# Mutating a minibinder against a response regulator receiver domain protein

Our target is a response regulator receiver domain-containing protein from Sphingobacteriaceae.

Target sequence: MKYPFIVIDDSPIDCLIVKKVIGFSGKSSDVKVFNDASQALRYIEDKGEENLPPLSFITLDIMMPVMNGFEFLDKFIELPQSIKDRYKIVIISLSNNEHTTKKLMKYQVIEAIVEKPITMDKFTTVIEKYS

Starting minibinder: SAEAAEEARVRGRFLHLARSLAKLLTDPFLRANYRKAREKGFPPREIELIRGFLEDLRRDPKGPERAGRAFARRAGLSEFQGYRSILSFAENV

This is the structural model for those sequences.
């Protein structure tokens, strides 16, 4: 089974790396990249619920300018449940100190937290339960 | 100067890419990369030059600039033209 992916990271190089890992996995039907979290949120809102596949993945960097990953999460959880249920969010973060991890664990929408640099092993661990 | 600023930006992007790629260079990943490049119609010589770079980087992950300079030499490019070429390949494959 292949799934749509949305990659949200202000670093074009990190987006490229994540896209390559996702592509190599064979699990993606489509990969959309956003360097701006607010643009990604607008895309999700505009897509709505009627054209959503049953499951899509979001890979989300926390440390971004303008709208950081926590601000993205706060707005994402305000969306209708019928939309939120269609997404699994994987956090990809350069640093996962105890404070950041505790904040992230308050968001029930988060499927996993992966530390940069992403590797095939780290990604496979997250995605392997999805056929 | 604008030229020096551009070269610094290109070097920085190359180093970021190379350090991140160094963590991914297993045989299956490399085989998939070369298959994808062939499917996209990249010339065999360009694929072979990229193979040399990736193998050099795998052998010495802490020496991305040495690997990049070796690529540039083999390709008949300046060092920064080499960095641009590697970045372009990564963006398109």
């Amino acid at each position: 089974m292949k799934y749509p992916f949305i990659v949200i990271d202000d670093s074009p190089i990190d987006c490229l790396i994540v896209k390559k890992v996702i592509g190599f996995s064979g699990k993606s039907s489509d990969v959309k990249v956003f360097n701006d979290a607010s643009q990604a949120l607008r895309y999700i809102e505009d897509k709505g619920e009627e054209n959503l596949p049953p499951l899509s993945f979001i890979t989300l960097d926390i440390m971004m300018p303008v709208m950081n990953g926590f601000e993205f999460l706060d707005k994402f959880i305000e969306l209708p449940q019928s939309i939120k249920d269609r997404y699994k969010i994987v956090i990809i973060s350069l640093s996962n100190n105890e404070h950041t991890t505790k904040k992230l664990m308050k968001y029930q929408v988060i499927e996993a937290i992966v530390e940069k640099p992403i590797t095939m092993d780290k990604f496979t661990t997250v995605i392997e339960k999805y056929s | 100067s604008a030229e020096a600023a551009e070269e610094a930006r290109v070097r920085g992007r190359f180093l970021h890419l190379a350090r991140s790629l160094a963590k991914l260079l297993t045989d299956p990943f490399l085989r998939a990369n070369y298959r994808k490049a062939r499917e996209k119609g990249f010339p065999p010589r360009e694929i072979e030059l990229i193979r040399g770079f990736l193998e050099d980087l795998r052998r010495d992950p802490k020496g991305p600039e040495r690997a990049g300079r070796a690529f540039a030499r083999r390709a008949g490019l300046s060092e920064f033209q080499g960095y641009r070429s590697i970045l372009s390949f990564a963006e398109n494959v």

Every structure here is computed, and every binding outcome is a prediction rather than a measurement.

## Ala90→Phe

Given Ala90→Phe, in the binder's fifth helix, predicted binding drops sharply. The alanine's backbone hydrogen-bonds to target Lys20, whereas the mutant cannot be placed reliably on the target. Perhaps this arrangement leaves no room for a ring. The starting design remains our incumbent, the best so far.

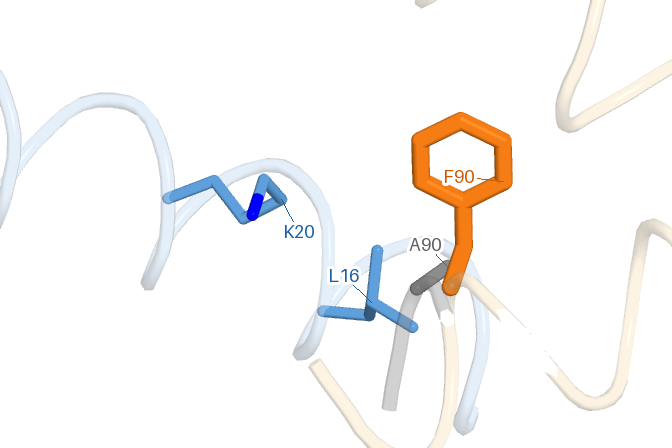
Ala90→Phe near target Leu16 and Lys20, with the old side chain gray, the new one orange and target residues blue. Only one of the repeated predictions is pictured each time, with dashes for its possible hydrogen bonds; only those that persist from model to model count as bonds in the text.

## Leu17→Arg

Applied to the incumbent, Leu17→Arg strongly disfavors modelled binding. This first-helix leucine rests against target Ile13, and with arginine no dependable complex emerges. A charge is probably a poor partner for that greasy surface.

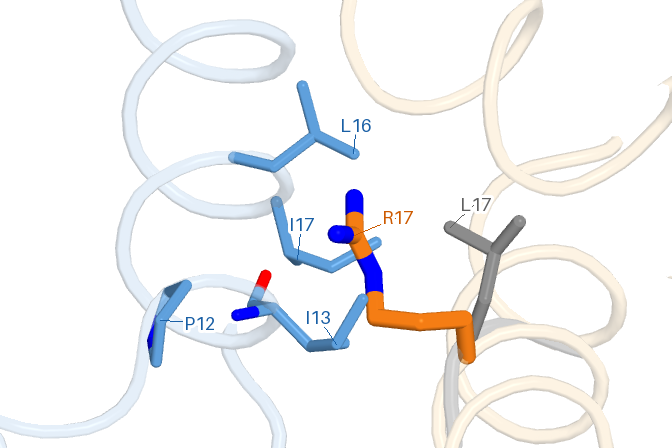
Leu17→Arg laid onto the earlier pose, with target Pro12, Ile13, Leu16 and Ile17.

## Phe29→Met

We flag Phe29→Met, in the second helix, for a predicted affinity loss. Phenylalanine contacts target Phe24, and methionine reaches target Lys20 and Val21 as well. But despite further gains elsewhere, binder Ser20 and Leu21 let go of target Ile17. A wider reach need not mean a better fit.

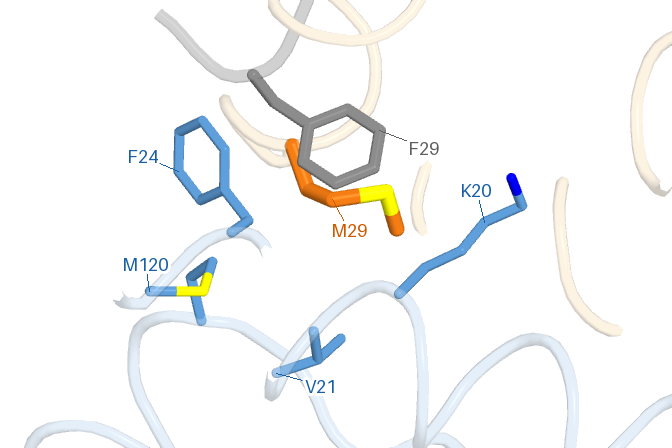
Phe29→Met with target Lys20, Val21, Phe24 and Met120.

## Glu91→Phe

Between the incumbent and the Glu91→Phe mutant, the better predicted binder is the incumbent, by far. The glutamate, in helix five, only grazes target Leu16. You might expect a hydrophobic ring to improve on that, yet the mutant finds no convincing pose, so we have no contacts to tell us why.

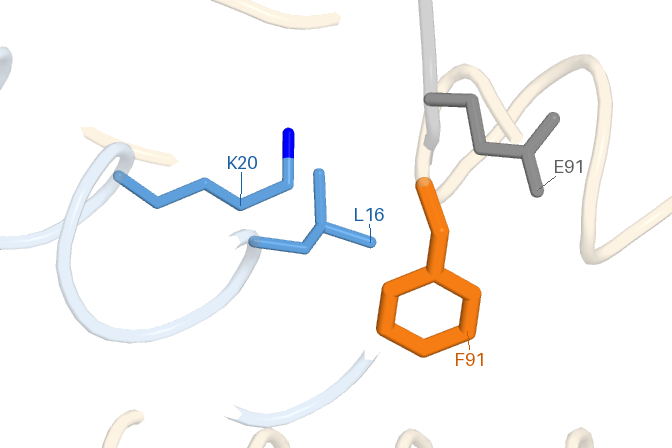
Glu91→Phe laid onto the earlier pose, with target Leu16 and Lys20.

## Lys23→Gln

With Lys23→Gln introduced, computed affinity holds about steady. Both side chains lean from the first helix onto target Pro117, suggesting that their carbon stems make the contact and the charge is dispensable. We keep the lysine.

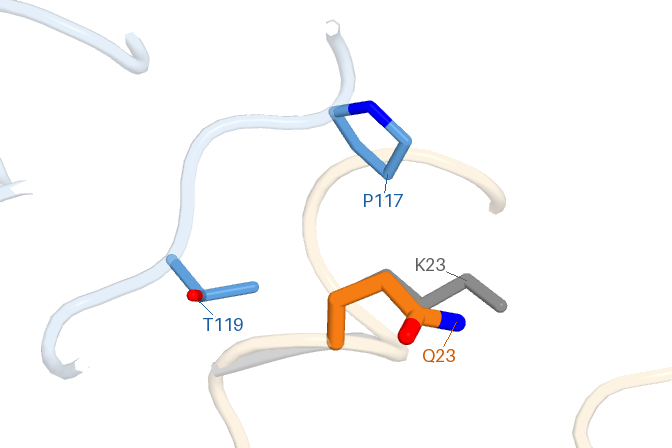
Lys23→Gln with target Pro117 and Thr119.

## Lys36→His

Given Lys36→His, predicted binding rises. The lysine, in helix two, has no lasting partner on the target, while histidine meets target Phe24, plausibly because one ring sits well against another. Binder Asn33 also joins in at that phenylalanine, and binder Phe29 picks up target Met120. This mutant becomes the incumbent.

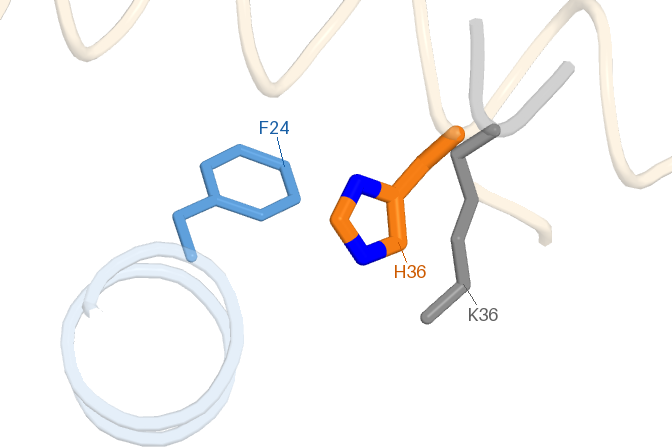
Lys36→His with target Phe24.

## Asn33→Ala

Applied to this incumbent, Asn33→Ala favors modelled binding. Either residue touches target Phe24 from helix two, but a small nonpolar methyl may let the surfaces settle differently. Binder Asp27 now contacts target Thr119 and Met120 and hydrogen-bonds to the latter's backbone. In exchange, binder Leu21 and Leu24 leave target Ile17, and binder Ala90 loses its bond to target Lys20. We carry the alanine forward.

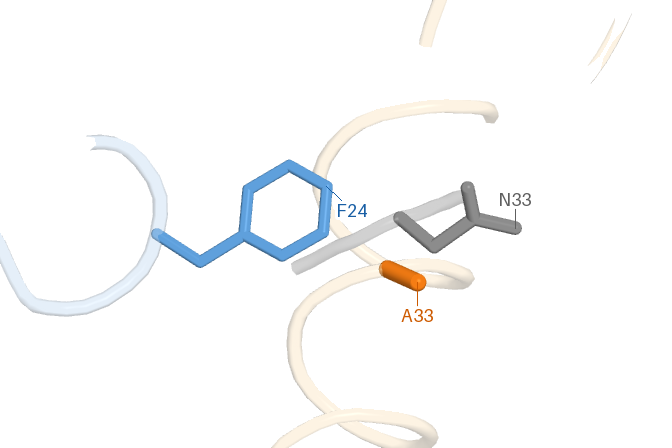
Asn33→Ala with target Phe24.

## Asp27→Ile

The flag on Asp27→Ile is a large predicted affinity loss. This loop aspartate sits near target Asp121, so removing its charge looks attractive. But it also lies against target Thr119 and Met120 and accepts that backbone hydrogen bond. Isoleucine holds no stable contact at all, so the bond seems worth more than the repulsion costs.

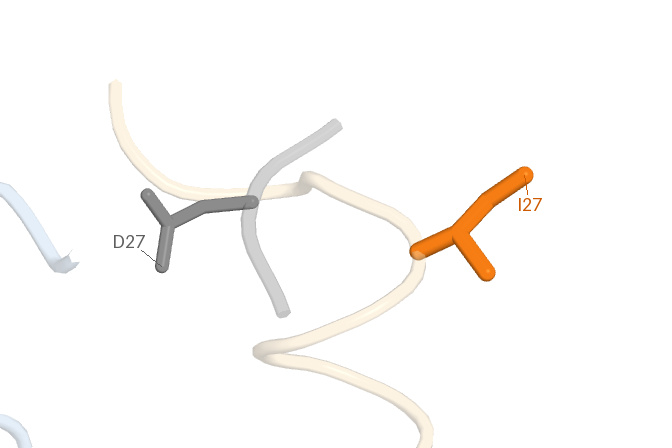
Asp27→Ile, with the old binder laid onto the new pose and no target residue near enough to draw.

## Val93→Trp

Of the incumbent and the Val93→Trp mutant, the incumbent is expected to bind much better. The binder's terminal valine touches target Phe24; tryptophan trades that for a hydrogen bond from its own backbone to target Lys20. Binder Asp27 also loses its bond to target Met120, as though the bulk shifts the whole binder.

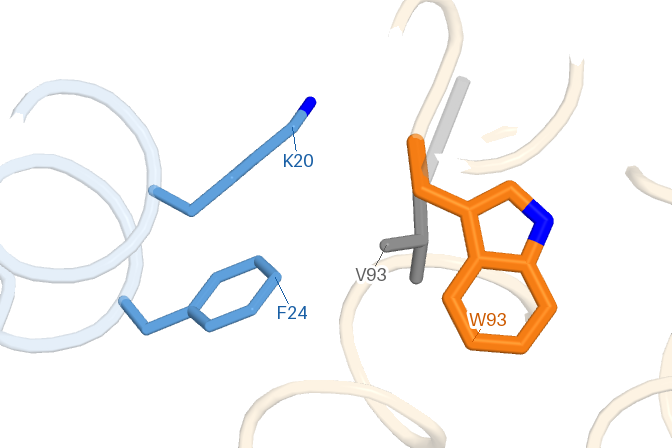
Val93→Trp with target Lys20 and Phe24.

## His36→Asn

With His36→Asn in place, predicted affinity falls. Asparagine still reaches target Phe24, so the contacts alone don't explain the result. A small amide may simply cover that ring less well than histidine does.

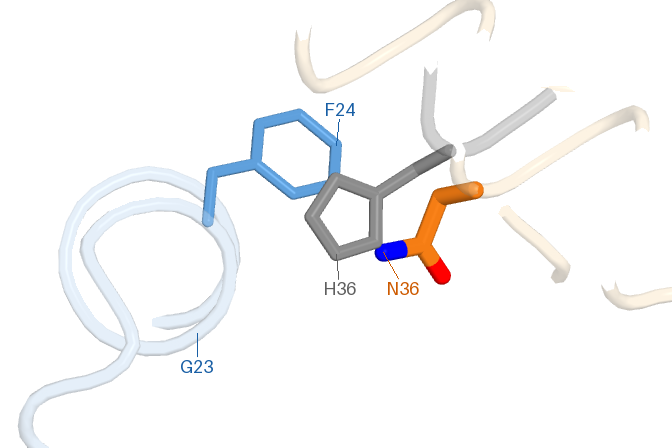
His36→Asn with target Gly23 and Phe24.

## Leu17→Lys

Modelled binding, given Leu17→Lys, drops steeply. In our incumbent the leucine nestles against target Ile13 and Ile17, and the lysine mutant has no trustworthy placement. Taken with arginine, that suggests this hydrophobic patch rejects long, positively charged side chains.

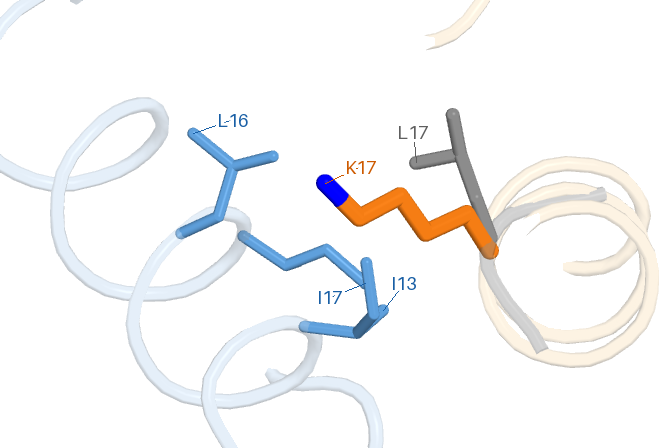
Leu17→Lys laid onto the earlier pose, with target Ile13, Leu16 and Ile17.

## Ser20→Gln

Made in the incumbent's first helix, Ser20→Gln disfavors predicted binding. Serine just brushes target Asp14, Ile17 and Pro117. Glutamine engages that isoleucine more fully, but binder Arg13 loses target Ile13 and binder Glu91 loses target Leu16. The longer side chain may act as a wedge.

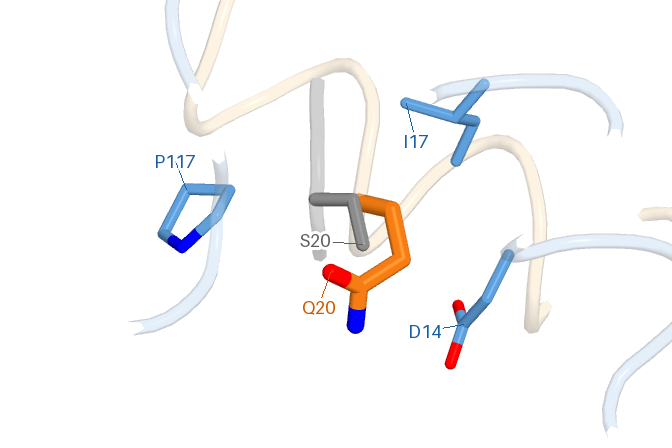
Ser20→Gln with target Asp14, Ile17 and Pro117.

## His16→Arg

We flag His16→Arg for a large loss of computed affinity. This first-helix histidine touches target Ile13 and hydrogen-bonds to target Asp14. Arginine could in principle form a salt bridge, yet it keeps only the isoleucine contact, and binder Asp27 loses its bond to target Met120. Geometry apparently matters more than charge here.

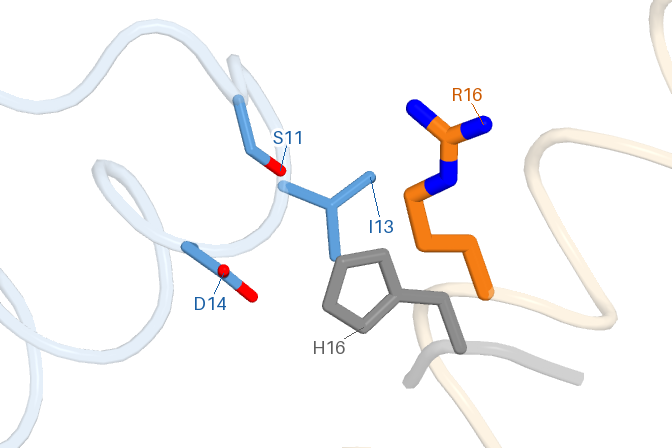
His16→Arg with target Ser11, Ile13 and Asp14.

## Ala90→Phe, alongside Ala33 and His36

Between the current incumbent and its Ala90→Phe mutant, the better predicted binder is the mutant, which takes over. Both residues merely skim target Leu16 and Lys20, so local contacts offer little explanation, though binder Leu24 regains target Ile17.

Remember how poorly this mutation fares in the starting design. There, binder Ala90 has a backbone bond to target Lys20; here that bond is already gone, and a looser fit may admit the ring.

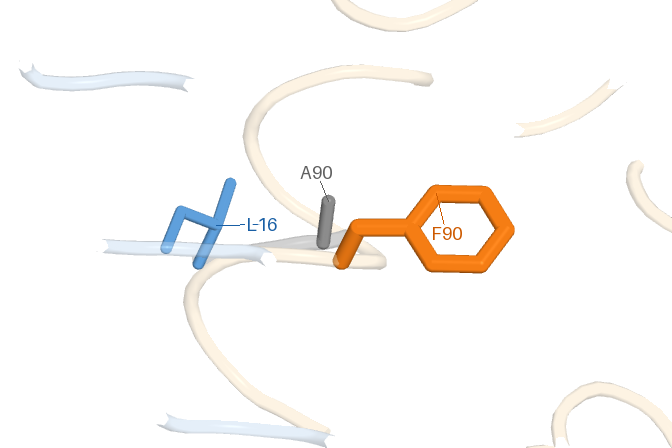
Ala90→Phe with target Leu16.

## Val93→Trp, alongside Phe90

With Val93→Trp introduced into this incumbent, predicted affinity falls a long way. Tryptophan now keeps valine's contact with target Phe24 and adds the backbone bond to target Lys20. Yet, as before, binder Arg13 leaves target Ile13, and binder Asp27 loses target Thr119 and its bond to Met120. These shared losses are the likelier cause in both mutants.

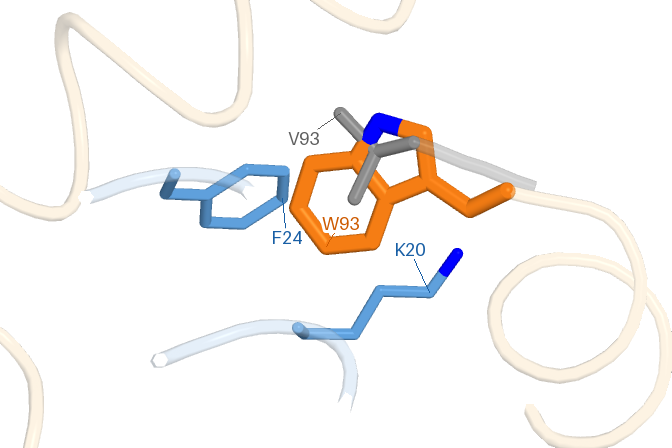
Val93→Trp with target Lys20 and Phe24.

## Ala33→Leu

Given Ala33→Leu, expected binding drops. Leucine contacts target Phe24 as alanine does, but binder Leu24 slips off target Ile17, and binder Asp27 loses its bond to target Met120. That bond is also missing with asparagine here, so small size appears to be what counts.

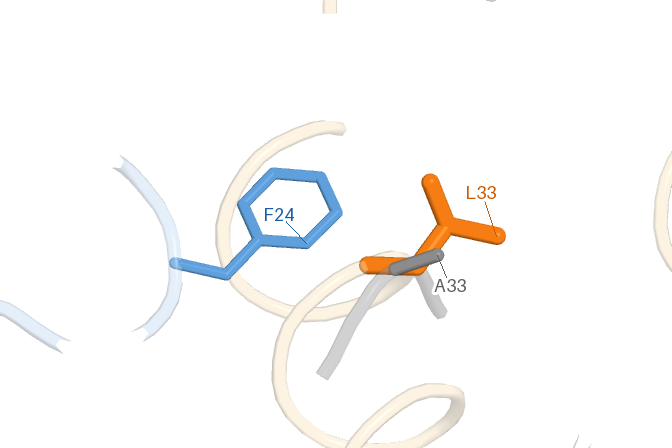
Ala33→Leu with target Phe24.

## Lys36→His, Asn33→Ala and Ala90→Phe together

Our best design carries these three mutations. Its interface is confidently modelled, and it is predicted to bind far better than the starting design.

Final sequence: SAEAAEEARVRGRFLHLARSLAKLLTDPFLRAAYRHAREKGFPPREIELIRGFLEDLRRDPKGPERAGRAFARRAGLSEFQGYRSILSFFENV

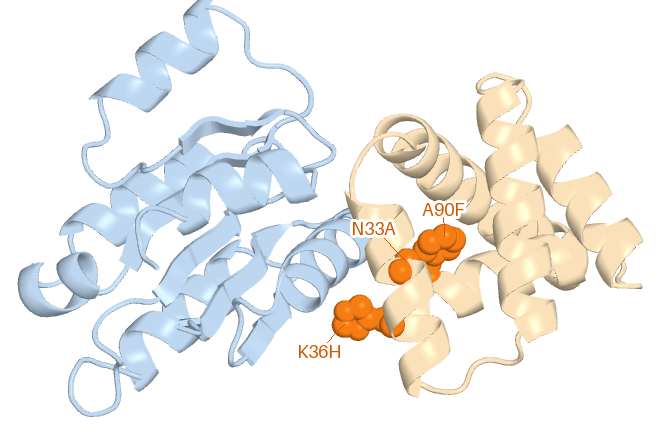
The final complex, with the target pale blue, the binder pale orange and the side chains that differ from the start as orange spheres.

So what does this target want? Along the binder's first helix, the predictions favor His16 for its hydrogen bond to target Asp14, hydrophobic Leu17 against target Ile13, and a small residue at position 20. Binder Leu24, which we never vary, contacts target Ile17 and Thr119, while binder position 23 accepts lysine or glutamine.

Around target Phe24, they favor rings at binder positions 29 and 36, a small alanine at 33 and a compact valine at 93. In the binder's loop they favor Asp27, which in the final design hydrogen-bonds to the backbone of target Met120 and Asp121 despite the like charge. Binder Phe90 helps with Ala33 and His36 in place, but not in the starting design.

As for what to avoid in the binder, the predictions argue against positive charge at 17, arginine at 16, isoleucine at 27, phenylalanine at 91, and extra bulk at 20, 33 or 93. Whenever a mutation gains a contact locally, look at what the rest of the interface gives up.